Reading a nanobody interface on an AraC-type protein

The surface this nanobody covers is mostly helical, a spread of phenylalanine, leucine, isoleucine and methionine side chains bordered by lysine and arginine. It belongs to the target, an AraC-type DNA-binding protein from Belliella, and the sequence here may be just one domain. Every structure and outcome below is a computer prediction based on a modelled interface, not a measurement.

Target sequence: MLEENSNYKNFDLNLYTFAKMLGLSPRALSKIIHDSVKIGFRQFLNQFRIKKAIEFIQRHKDVYRVQKYAALVGYSSRVAFLNDFKNHLGQSPEIYLKLLSNIK

Starting nanobody: QVQLVESGGGLVQPGGSLRLSCAASGSTSNILLMGWYRQAPGEQRESVASMLEVGVTIYADSVKGRFTISRDNAKNTVALQMNSLKPEDTAVYYCHAVSAVGYSLSQYWGQGTQVTVSS

Predicted structure:
Amino acid sequence: MLEENSNYKNFDLNLYTFAKMLGLSPRALSKIIHDSVKIGFRQFLNQFRIKKAIEFIQRHKDVYRVQKYAALVGYSSRVAFLNDFKNHLGQSPEIYLKLLSNIK
Amino acid sequence: QVQLVESGGGLVQPGGSLRLSCAASGSTSNILLMGWYRQAPGEQRESVASMLEVGVTIYADSVKGRFTISRDNAKNTVALQMNSLKPEDTAVYYCHAVSAVGYSLSQYWGQGTQVTVSS
Repeated sequence: MLEENSNYKNFDLNLYTFAKMLGLSPRALSKIIHDSVKIGFRQFLNQFRIKKAIEFIQRHKDVYRVQKYAALVGYSSRVAFLNDFKNHLGQSPEIYLKLLSNIK
Repeated sequence: QVQLVESGGGLVQPGGSLRLSCAASGSTSNILLMGWYRQAPGEQRESVASMLEVGVTIYADSVKGRFTISRDNAKNTVALQMNSLKPEDTAVYYCHAVSAVGYSLSQYWGQGTQVTVSS
């Protein structure tokens, strides 16, 4: 059997847990988010995580490398983090760190 | 760690209105959602209204059109305007918050405020 069930299980676990906290089915929560913000739950949560990564980077600057910041907000894939970060802020986390270091 | 404090409960006649307020303090920057649950005697606690950090609102079917959740940006405060109240709305109302840090979701609850709708 393919690992597709593992990937859905990880995503569905986060969706399932949050839906349970809201008293909703996972399907109902997913639909509410998609209808309202036009993205899926995974991408919605990742946007929140990127927002927190930006806050960590602003606070700690070059104390940590990019891979550490990705891990702090729950990314296991550096590529996924870089793509989501760039999609959110318009530039890579490496460039963003360099700009903060130059501002002082 | 988030602390939640409710206010605004009371006794009203059917058809009346109340406004509940909840103030969050502590580690509030990680709050993904704030909202309201209620629990009537002998029943399980149920979700009433919630607002995601991005402003999306979620209401129980039984309160849609009558209750409105809103947020005061300056004070990490969420409010529940309750109009056209019915005896079935009688319950203890709890402020609820969910925070997200990395992979972890955590829930927080207020102490509760009594709302009684009775002739």

Residues are numbered sequentially along each chain, not by an antibody scheme. The binder uses its three loops, CDR1, CDR2 and CDR3, and part of its framework. Each mutant is made from, and compared with, the best design so far, called the working design. All substitutions are in the binder.

How does changing isoleucine 58 to arginine, in CDR2, affect binding?

Result: Predicted binding suffers badly, and Ile58 stays. The isoleucine rests against target Leu24 and Ile32, whereas the mutant cannot be placed on the target with confidence. A long, charged side chain probably fits poorly among these hydrocarbon neighbours.

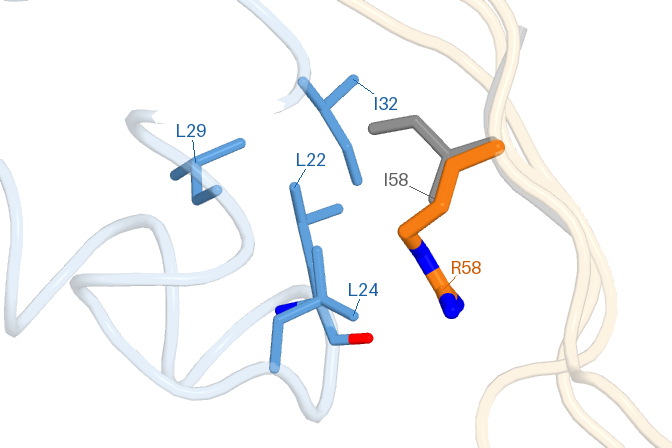
Isoleucine 58 to arginine, overlaid on the earlier pose, with the old side chain gray, the new one orange and target Leu22, Leu24, Leu29 and Ile32 blue. These views use one predicted model apiece and draw its polar contacts as dashes; the description keeps to bonds found in a majority of the models.

Should we expect leucine 32 to phenylalanine, in CDR1, to change binding or leave it intact?

Result: Predicted binding changes for the worse, so the substitution is set aside. Binder Leu32 lies against target Phe18, Phe44 and Phe48. Another ring might seem a natural partner for them, but this mutant has no reliable pose, leaving no new contacts to explain the loss.

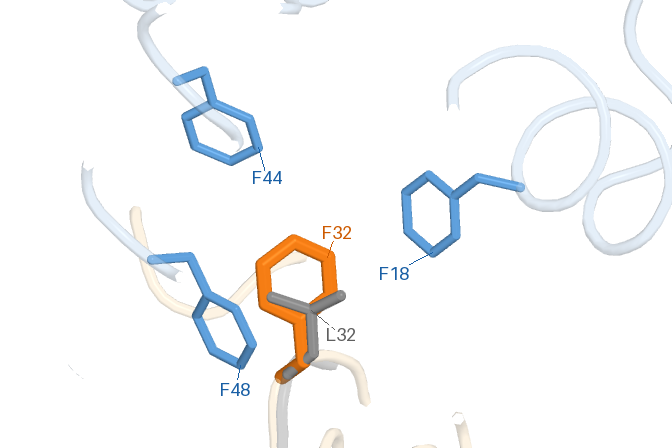
Leucine 32 to phenylalanine, with target Phe18, Phe44 and Phe48.

Does leucine 52 to phenylalanine, in CDR2, weaken or strengthen binding?

Result: It greatly strengthens predicted binding, and Phe52 joins the working design. The leucine touches target Phe18 and Phe44; the ring keeps both and reaches Leu22 and Ile33 too, probably filling a hydrophobic hollow more completely. Elsewhere, binder Glu53 gains a salt bridge to target Lys52, while binder Leu33 and Leu105 give up some packing.

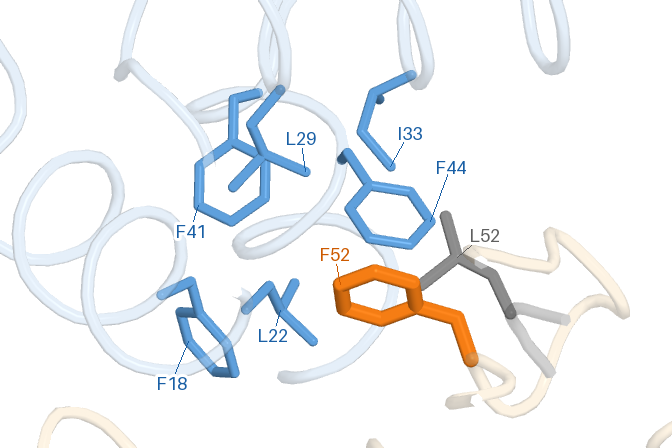
Leucine 52 to phenylalanine, with target Phe18, Leu22, Ile33 and Phe44.

True or false: isoleucine 31 to phenylalanine in CDR1, together with alanine 100 to glycine in CDR3, strengthens binding?

Result: True, modelled binding improves, and both are carried forward. Position 31 only grazes target Phe48 before and after. Position 100 trades packing against Phe48 for a backbone hydrogen bond to target Arg49. The pose also shifts, bringing binder Thr28 to target Arg59 and binder Phe52 to target Leu29, and rearranging the contacts around target Lys52. This mutant alone cannot tell us which substitution is responsible.

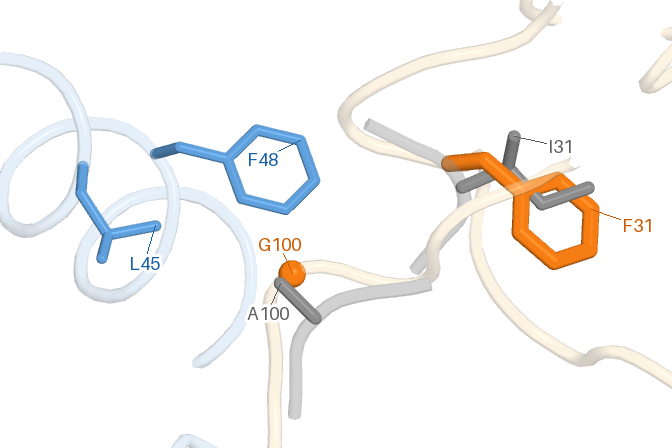
Alanine 100 to glycine and isoleucine 31 to phenylalanine, with target Leu45 and Phe48.

Compared with the working design, does threonine 28 to isoleucine, in CDR1, improve binding?

Result: No, computed binding is on a par, and Thr28 stays. The threonine's hydrogen bonds to target Arg59 disappear and isoleucine finds no lasting partner, while the backbone of binder Ser29 gains a bond to target Lys52. The link to Arg59 appears dispensable.

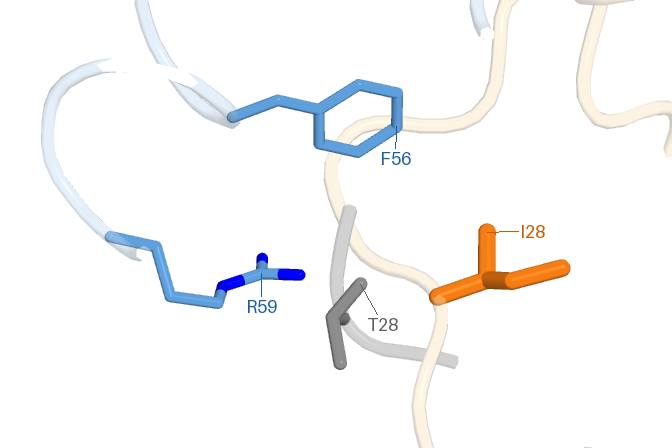
Threonine 28 to isoleucine, with target Phe56 and Arg59.

Should we welcome or worry about pairing threonine 28 to isoleucine with valine 54 to threonine, in CDR2?

Result: Neither, as the pair seems to leave predicted binding alone, and it is not kept. The bonds to target Arg59 go again, along with some packing by binder Leu32 and Phe52. Binder Thr54 still touches target Phe44, plausibly because threonine has much the same branched shape as valine.

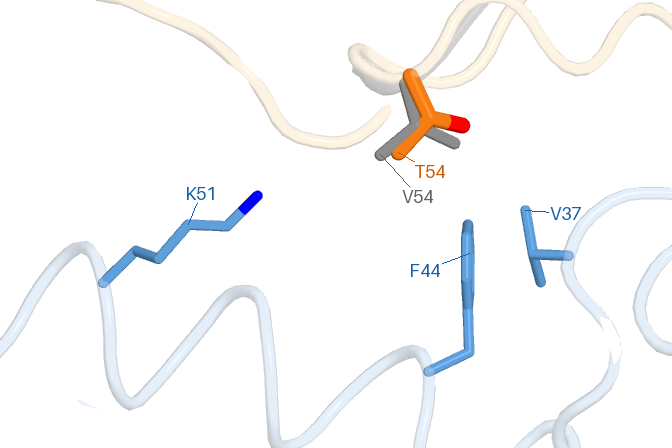
Valine 54 to threonine, with target Val37, Phe44 and Lys51.

What is the effect of glycine 100 to valine, in CDR3?

Result: It is unfavourable for predicted binding, so Gly100 remains. Valine meets target Leu45, but the backbone bond to target Arg49 is lost, and neighbouring binder Val101 leaves target Lys52 and Val73. A branched side chain may keep this loop from settling closely.

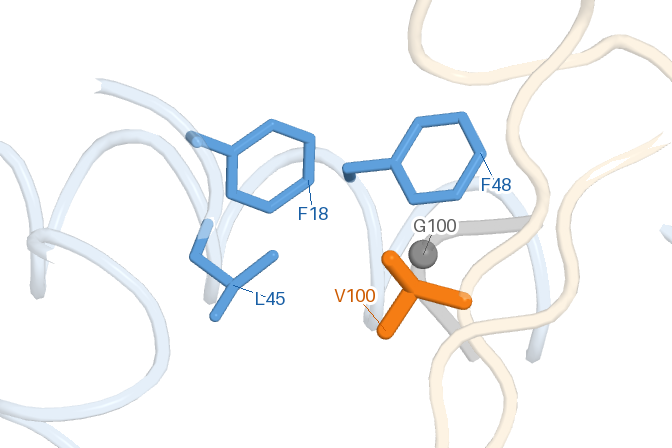
Glycine 100 to valine, with target Phe18, Leu45 and Phe48.

Would glycine 100 to alanine alter binding or leave it intact?

Result: Binding is predicted to stay intact, and the working design keeps Gly100. Alanine touches target Phe48 and preserves the backbone bond to Arg49, although binder Gly102 loses its bonds to target Arg49 and Val73. A methyl group seems to fit. Since this restores the original residue at no clear cost, Phe31 may account for the earlier paired gain, though its faint contact does not explain how.

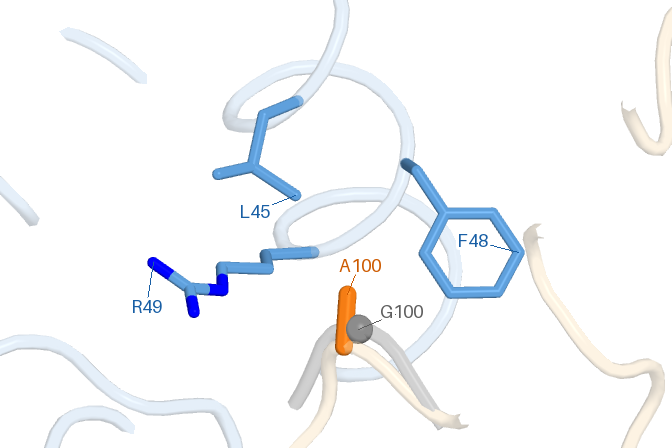
Glycine 100 to alanine, with target Leu45, Phe48 and Arg49.

Is binding stronger or weaker with serine 29 to methionine, in CDR1?

Result: Neither; modelled binding holds steady, and Ser29 stays. Methionine keeps the contact with target Lys52 and extends to Glu55 and Phe56, while binder Gly102 loses its bond to target Val73. Touching more of the target need not make a better design.

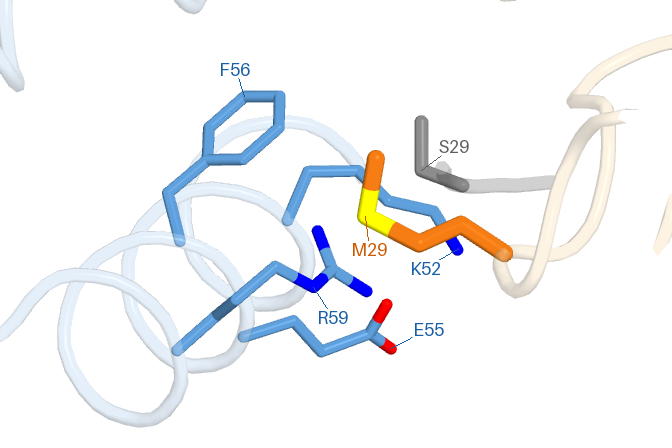
Serine 29 to methionine, with target Lys52, Glu55, Phe56 and Arg59.

True or false: glutamate 53 to proline, in CDR2, strengthens binding?

Result: False; predicted binding weakens, and Glu53 is retained. Both residues lie against target Phe48, but only glutamate forms a salt bridge with target Lys51. Losing that charge pair is a likely cause. Proline's rigid backbone may contribute too, since the packing of binder Leu32 and Phe52 also changes.

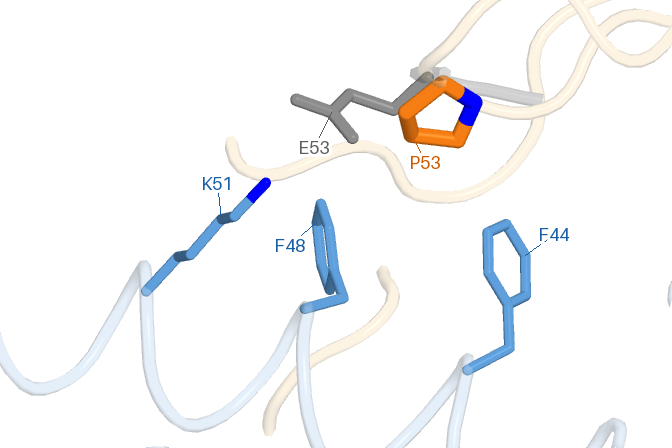
Glutamate 53 to proline, with target Phe44, Phe48 and Lys51.

Does leucine 33 to arginine, in CDR1, improve on the working design?

Result: No, computed binding declines sharply, and Leu33 stays. Either side chain touches target Phe18, and the mixed gains and losses elsewhere do not explain so large a drop. One possibility is the cost of drawing a charge out of water into hydrophobic surroundings.

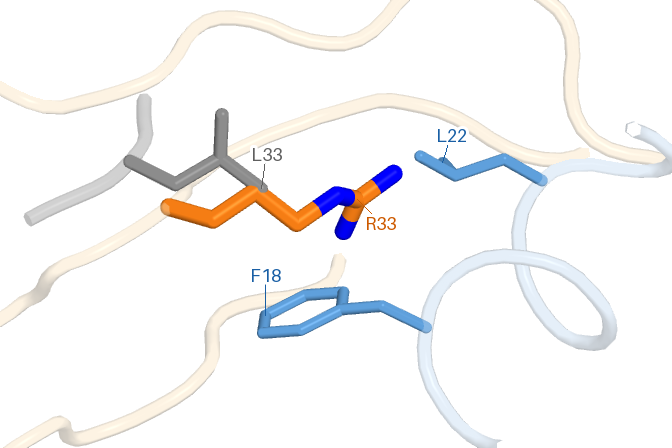
Leucine 33 to arginine, with target Phe18 and Leu22.

Is there cause for hope or concern in combining phenylalanine 52 to arginine in CDR2 with glycine 102 to serine in CDR3?

Result: Concern, as binding is predicted to worsen greatly, and neither is kept. Binder Phe52 nestles among target Phe18, Leu22, Leu29, Ile33 and Phe44, and the backbone of binder Gly102 bonds to target Arg49, Leu72 and Val73. The mutant takes a different pose, with its Arg52 bonding to the backbone of target Ile57, Gln58 and His60, and its Ser102 lacking a stable partner. Both sets of contacts go together, so the blame cannot be divided.

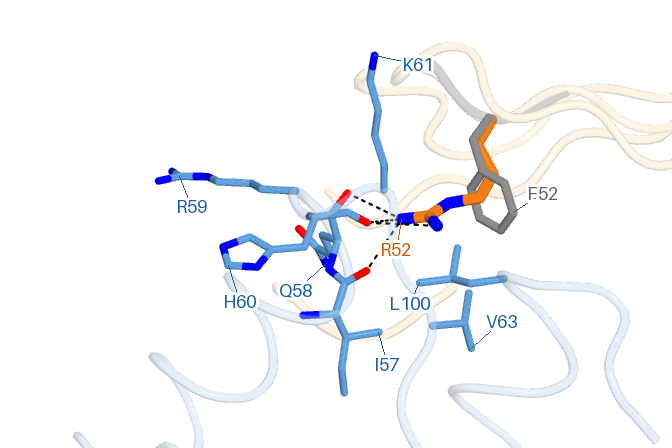
Phenylalanine 52 to arginine, with the earlier binder overlaid on the mutant's pose near target Ile57, Gln58 and His60.

What does leucine 32 to phenylalanine do to binding in the present working design?

Result: The effect is favourable: predicted binding improves, and Phe32 is adopted. The ring keeps leucine's contacts with target Phe18, Phe44 and Phe48 and adds Phe41 and Leu45, while binder Phe52 exchanges target Phe18 for Phe41. The same substitution sets the starting design back, but the binder now carries Phe31, Phe52 and Gly100. Its shifted pose may give the ring room.

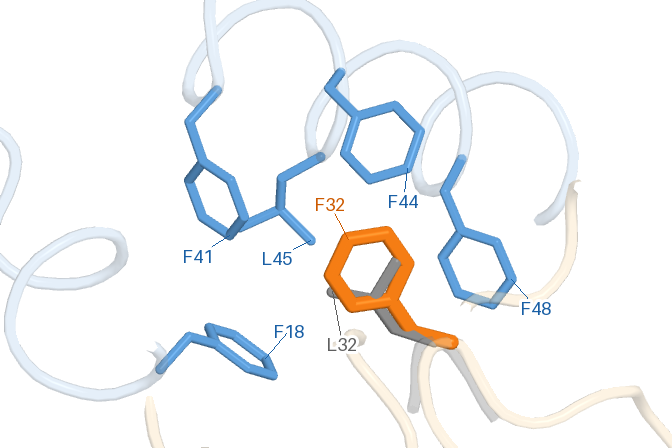
Leucine 32 to phenylalanine, with target Phe18, Phe41, Phe44, Leu45 and Phe48.

Should threonine 28 to glutamine change binding or leave it as it is?

Result: Modelled binding stays about as it is, and Thr28 remains. The threonine now only brushes target Arg59, whereas glutamine lies against it and forms hydrogen bonds. Such bonds may do little more than replace those made with water.

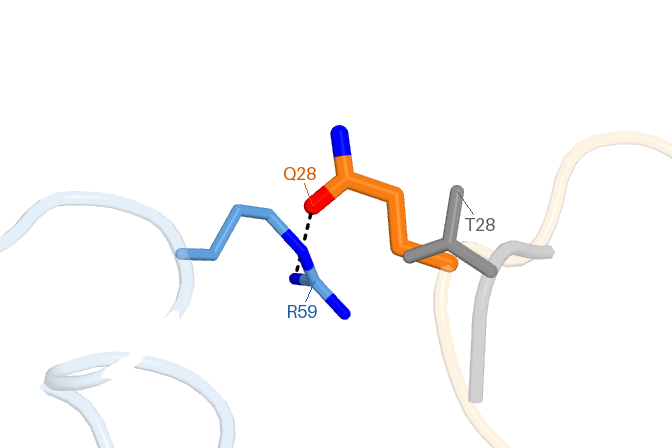
Threonine 28 to glutamine, with target Arg59.

Does serine 50 to aspartate, in CDR2, strengthen or weaken binding?

Result: It severely weakens predicted binding, so Ser50 stays. The serine makes only glancing contact with target Leu22, yet the mutant has no dependable pose. A carboxylate beside that leucine would probably lose water without gaining a partner charge. Even a lightly used position can have strict requirements.

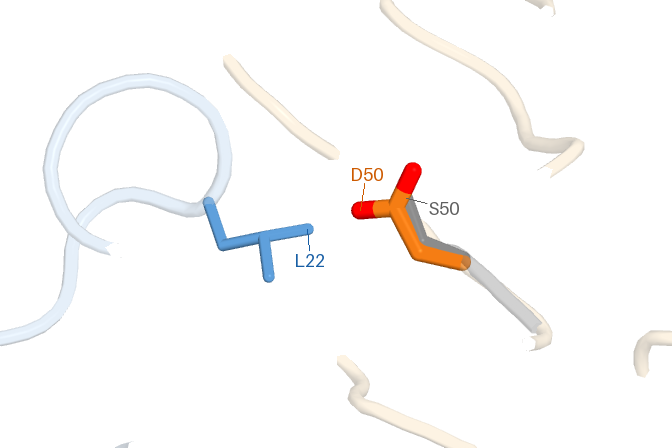
Serine 50 to aspartate, overlaid on the earlier pose, with target Leu22.

True or false: tyrosine 103 to phenylalanine, in CDR3, strengthens binding?

Result: False; computed binding is essentially unchanged, and Tyr103 stays. Phenylalanine keeps the contacts with target Gly74 and Ser76 and adds Ala71 and Tyr75, while binder Ser29 leaves target Lys52. The hydroxyl appears to matter little here.

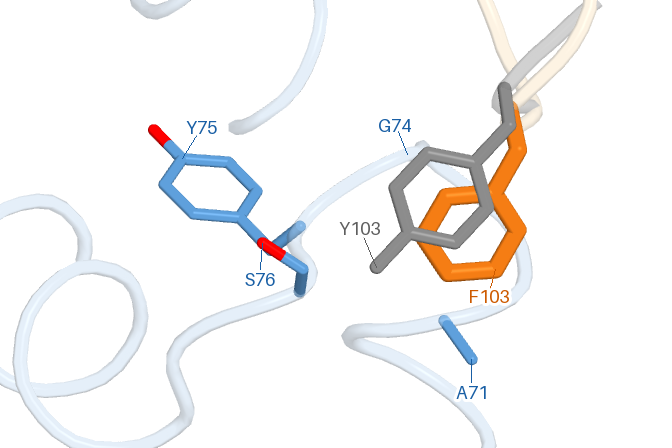
Tyrosine 103 to phenylalanine, with target Ala71, Gly74, Tyr75 and Ser76.

Set beside the working design, does threonine 28 to serine give better binding?

Result: No, predicted binding is about level, and Thr28 is kept. Serine turns a faint contact with target Arg59 into a hydrogen bond, again with no clear reward.

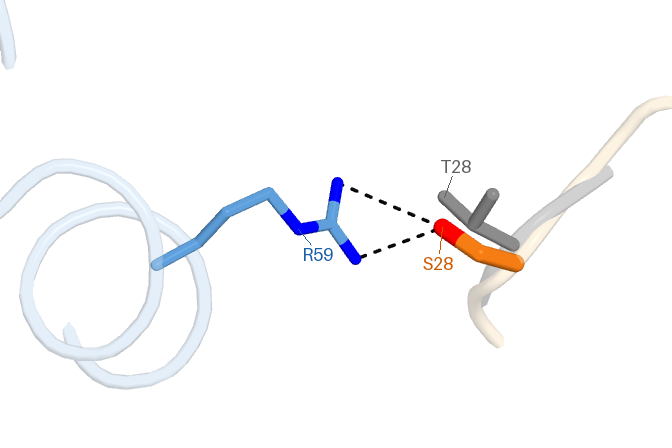
Threonine 28 to serine, with target Arg59.

Should we be hopeful or wary about threonine 28 to aspartate together with phenylalanine 32 to alanine, both in CDR1?

Result: Wary, since binding is predicted to be far worse, and both are discarded. Binder Asp28 gains a salt bridge to target Arg59, but Ala32 keeps only target Phe48 from the ring's partners, and CDR3 loses backbone bonds. Removing the ring is the likelier cause, given how tolerant position 28 is of other residues, but neither substitution is tested alone.

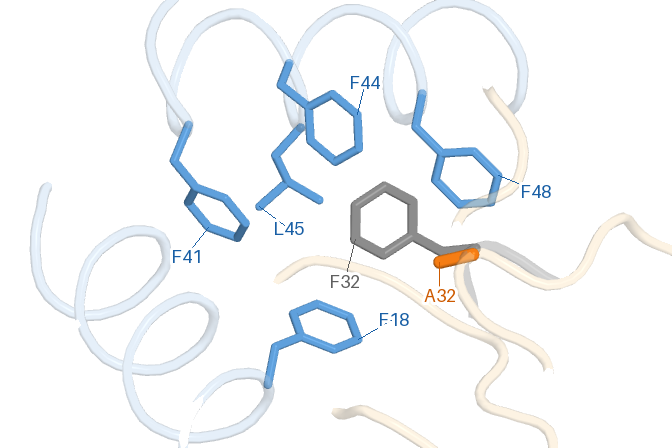
Phenylalanine 32 to alanine, with target Phe18, Phe41, Phe44, Leu45 and Phe48.

How would you describe the effect of phenylalanine 52 to tyrosine?

Result: It is strongly unfavourable for predicted binding, and Phe52 stays. The phenylalanine sits among target Leu22, Leu29, Ile33, Phe41 and Phe44, whereas the mutant finds no convincing pose. None of those side chains can hydrogen-bond well to a hydroxyl, which may also crowd the space.

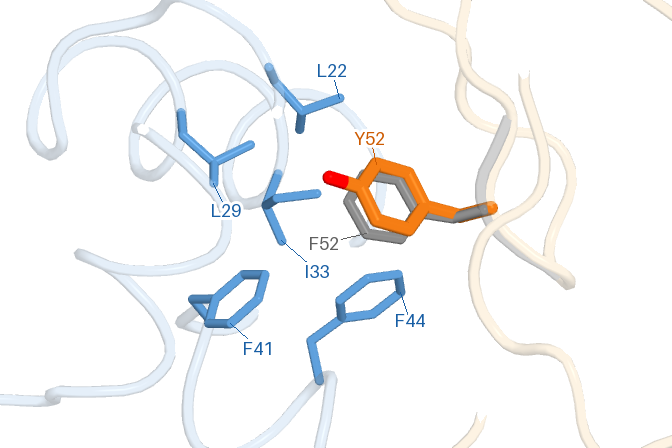
Phenylalanine 52 to tyrosine, overlaid on the earlier pose, with target Leu22, Leu29, Ile33, Phe41 and Phe44.

The best design overall carries isoleucine 31 to phenylalanine, leucine 32 to phenylalanine, leucine 52 to phenylalanine and alanine 100 to glycine. It is predicted to bind far better than the starting nanobody, and its interface is modelled with confidence.

Final sequence: QVQLVESGGGLVQPGGSLRLSCAASGSTSNFFLMGWYRQAPGEQRESVASMFEVGVTIYADSVKGRFTISRDNAKNTVALQMNSLKPEDTAVYYCHAVSGVGYSLSQYWGQGTQVTVSS

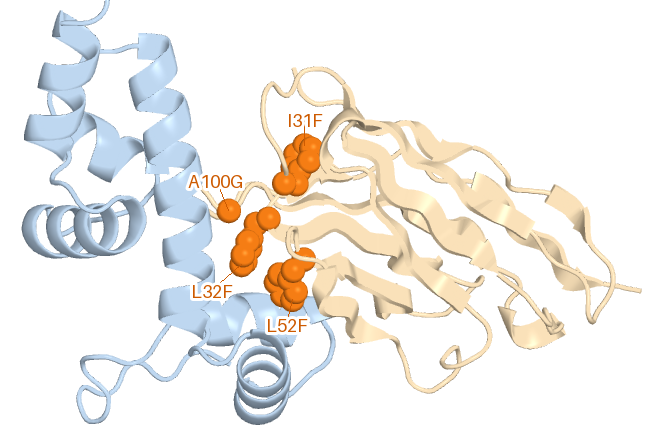
The final complex, with the target pale blue, the binder pale orange and the side chains that differ from the start as orange spheres.

What, then, does this target want from a binder? The predictions favor phenylalanine at binder positions 52 and 32, where the rings share target Phe41 and Phe44 and cover much of the surrounding hydrophobic surface. The ring at 32 depends on context, helping in the design that already has Phe31, Phe52 and Gly100. Around this core, they favor hydrophobic Leu33 and Ile58, a small uncharged Ser50, and Glu53 to pair with target Lys51. In CDR3, glycine or alanine at 100 preserves the backbone bond to target Arg49, and Gly102 adds backbone bonds of its own. Binder positions 28, 29, 54 and 103 accept some variation without predicted gain.

The predictions argue against arginine at binder positions 33 and 58, aspartate at 50, tyrosine at 52, proline at 53 and valine at 100. Arginine at 52, serine at 102 and alanine at 32 also look best avoided, though each is seen only alongside another substitution. Above all, they favor filling the hydrophobic surface closely and keeping unpartnered polar groups out of it.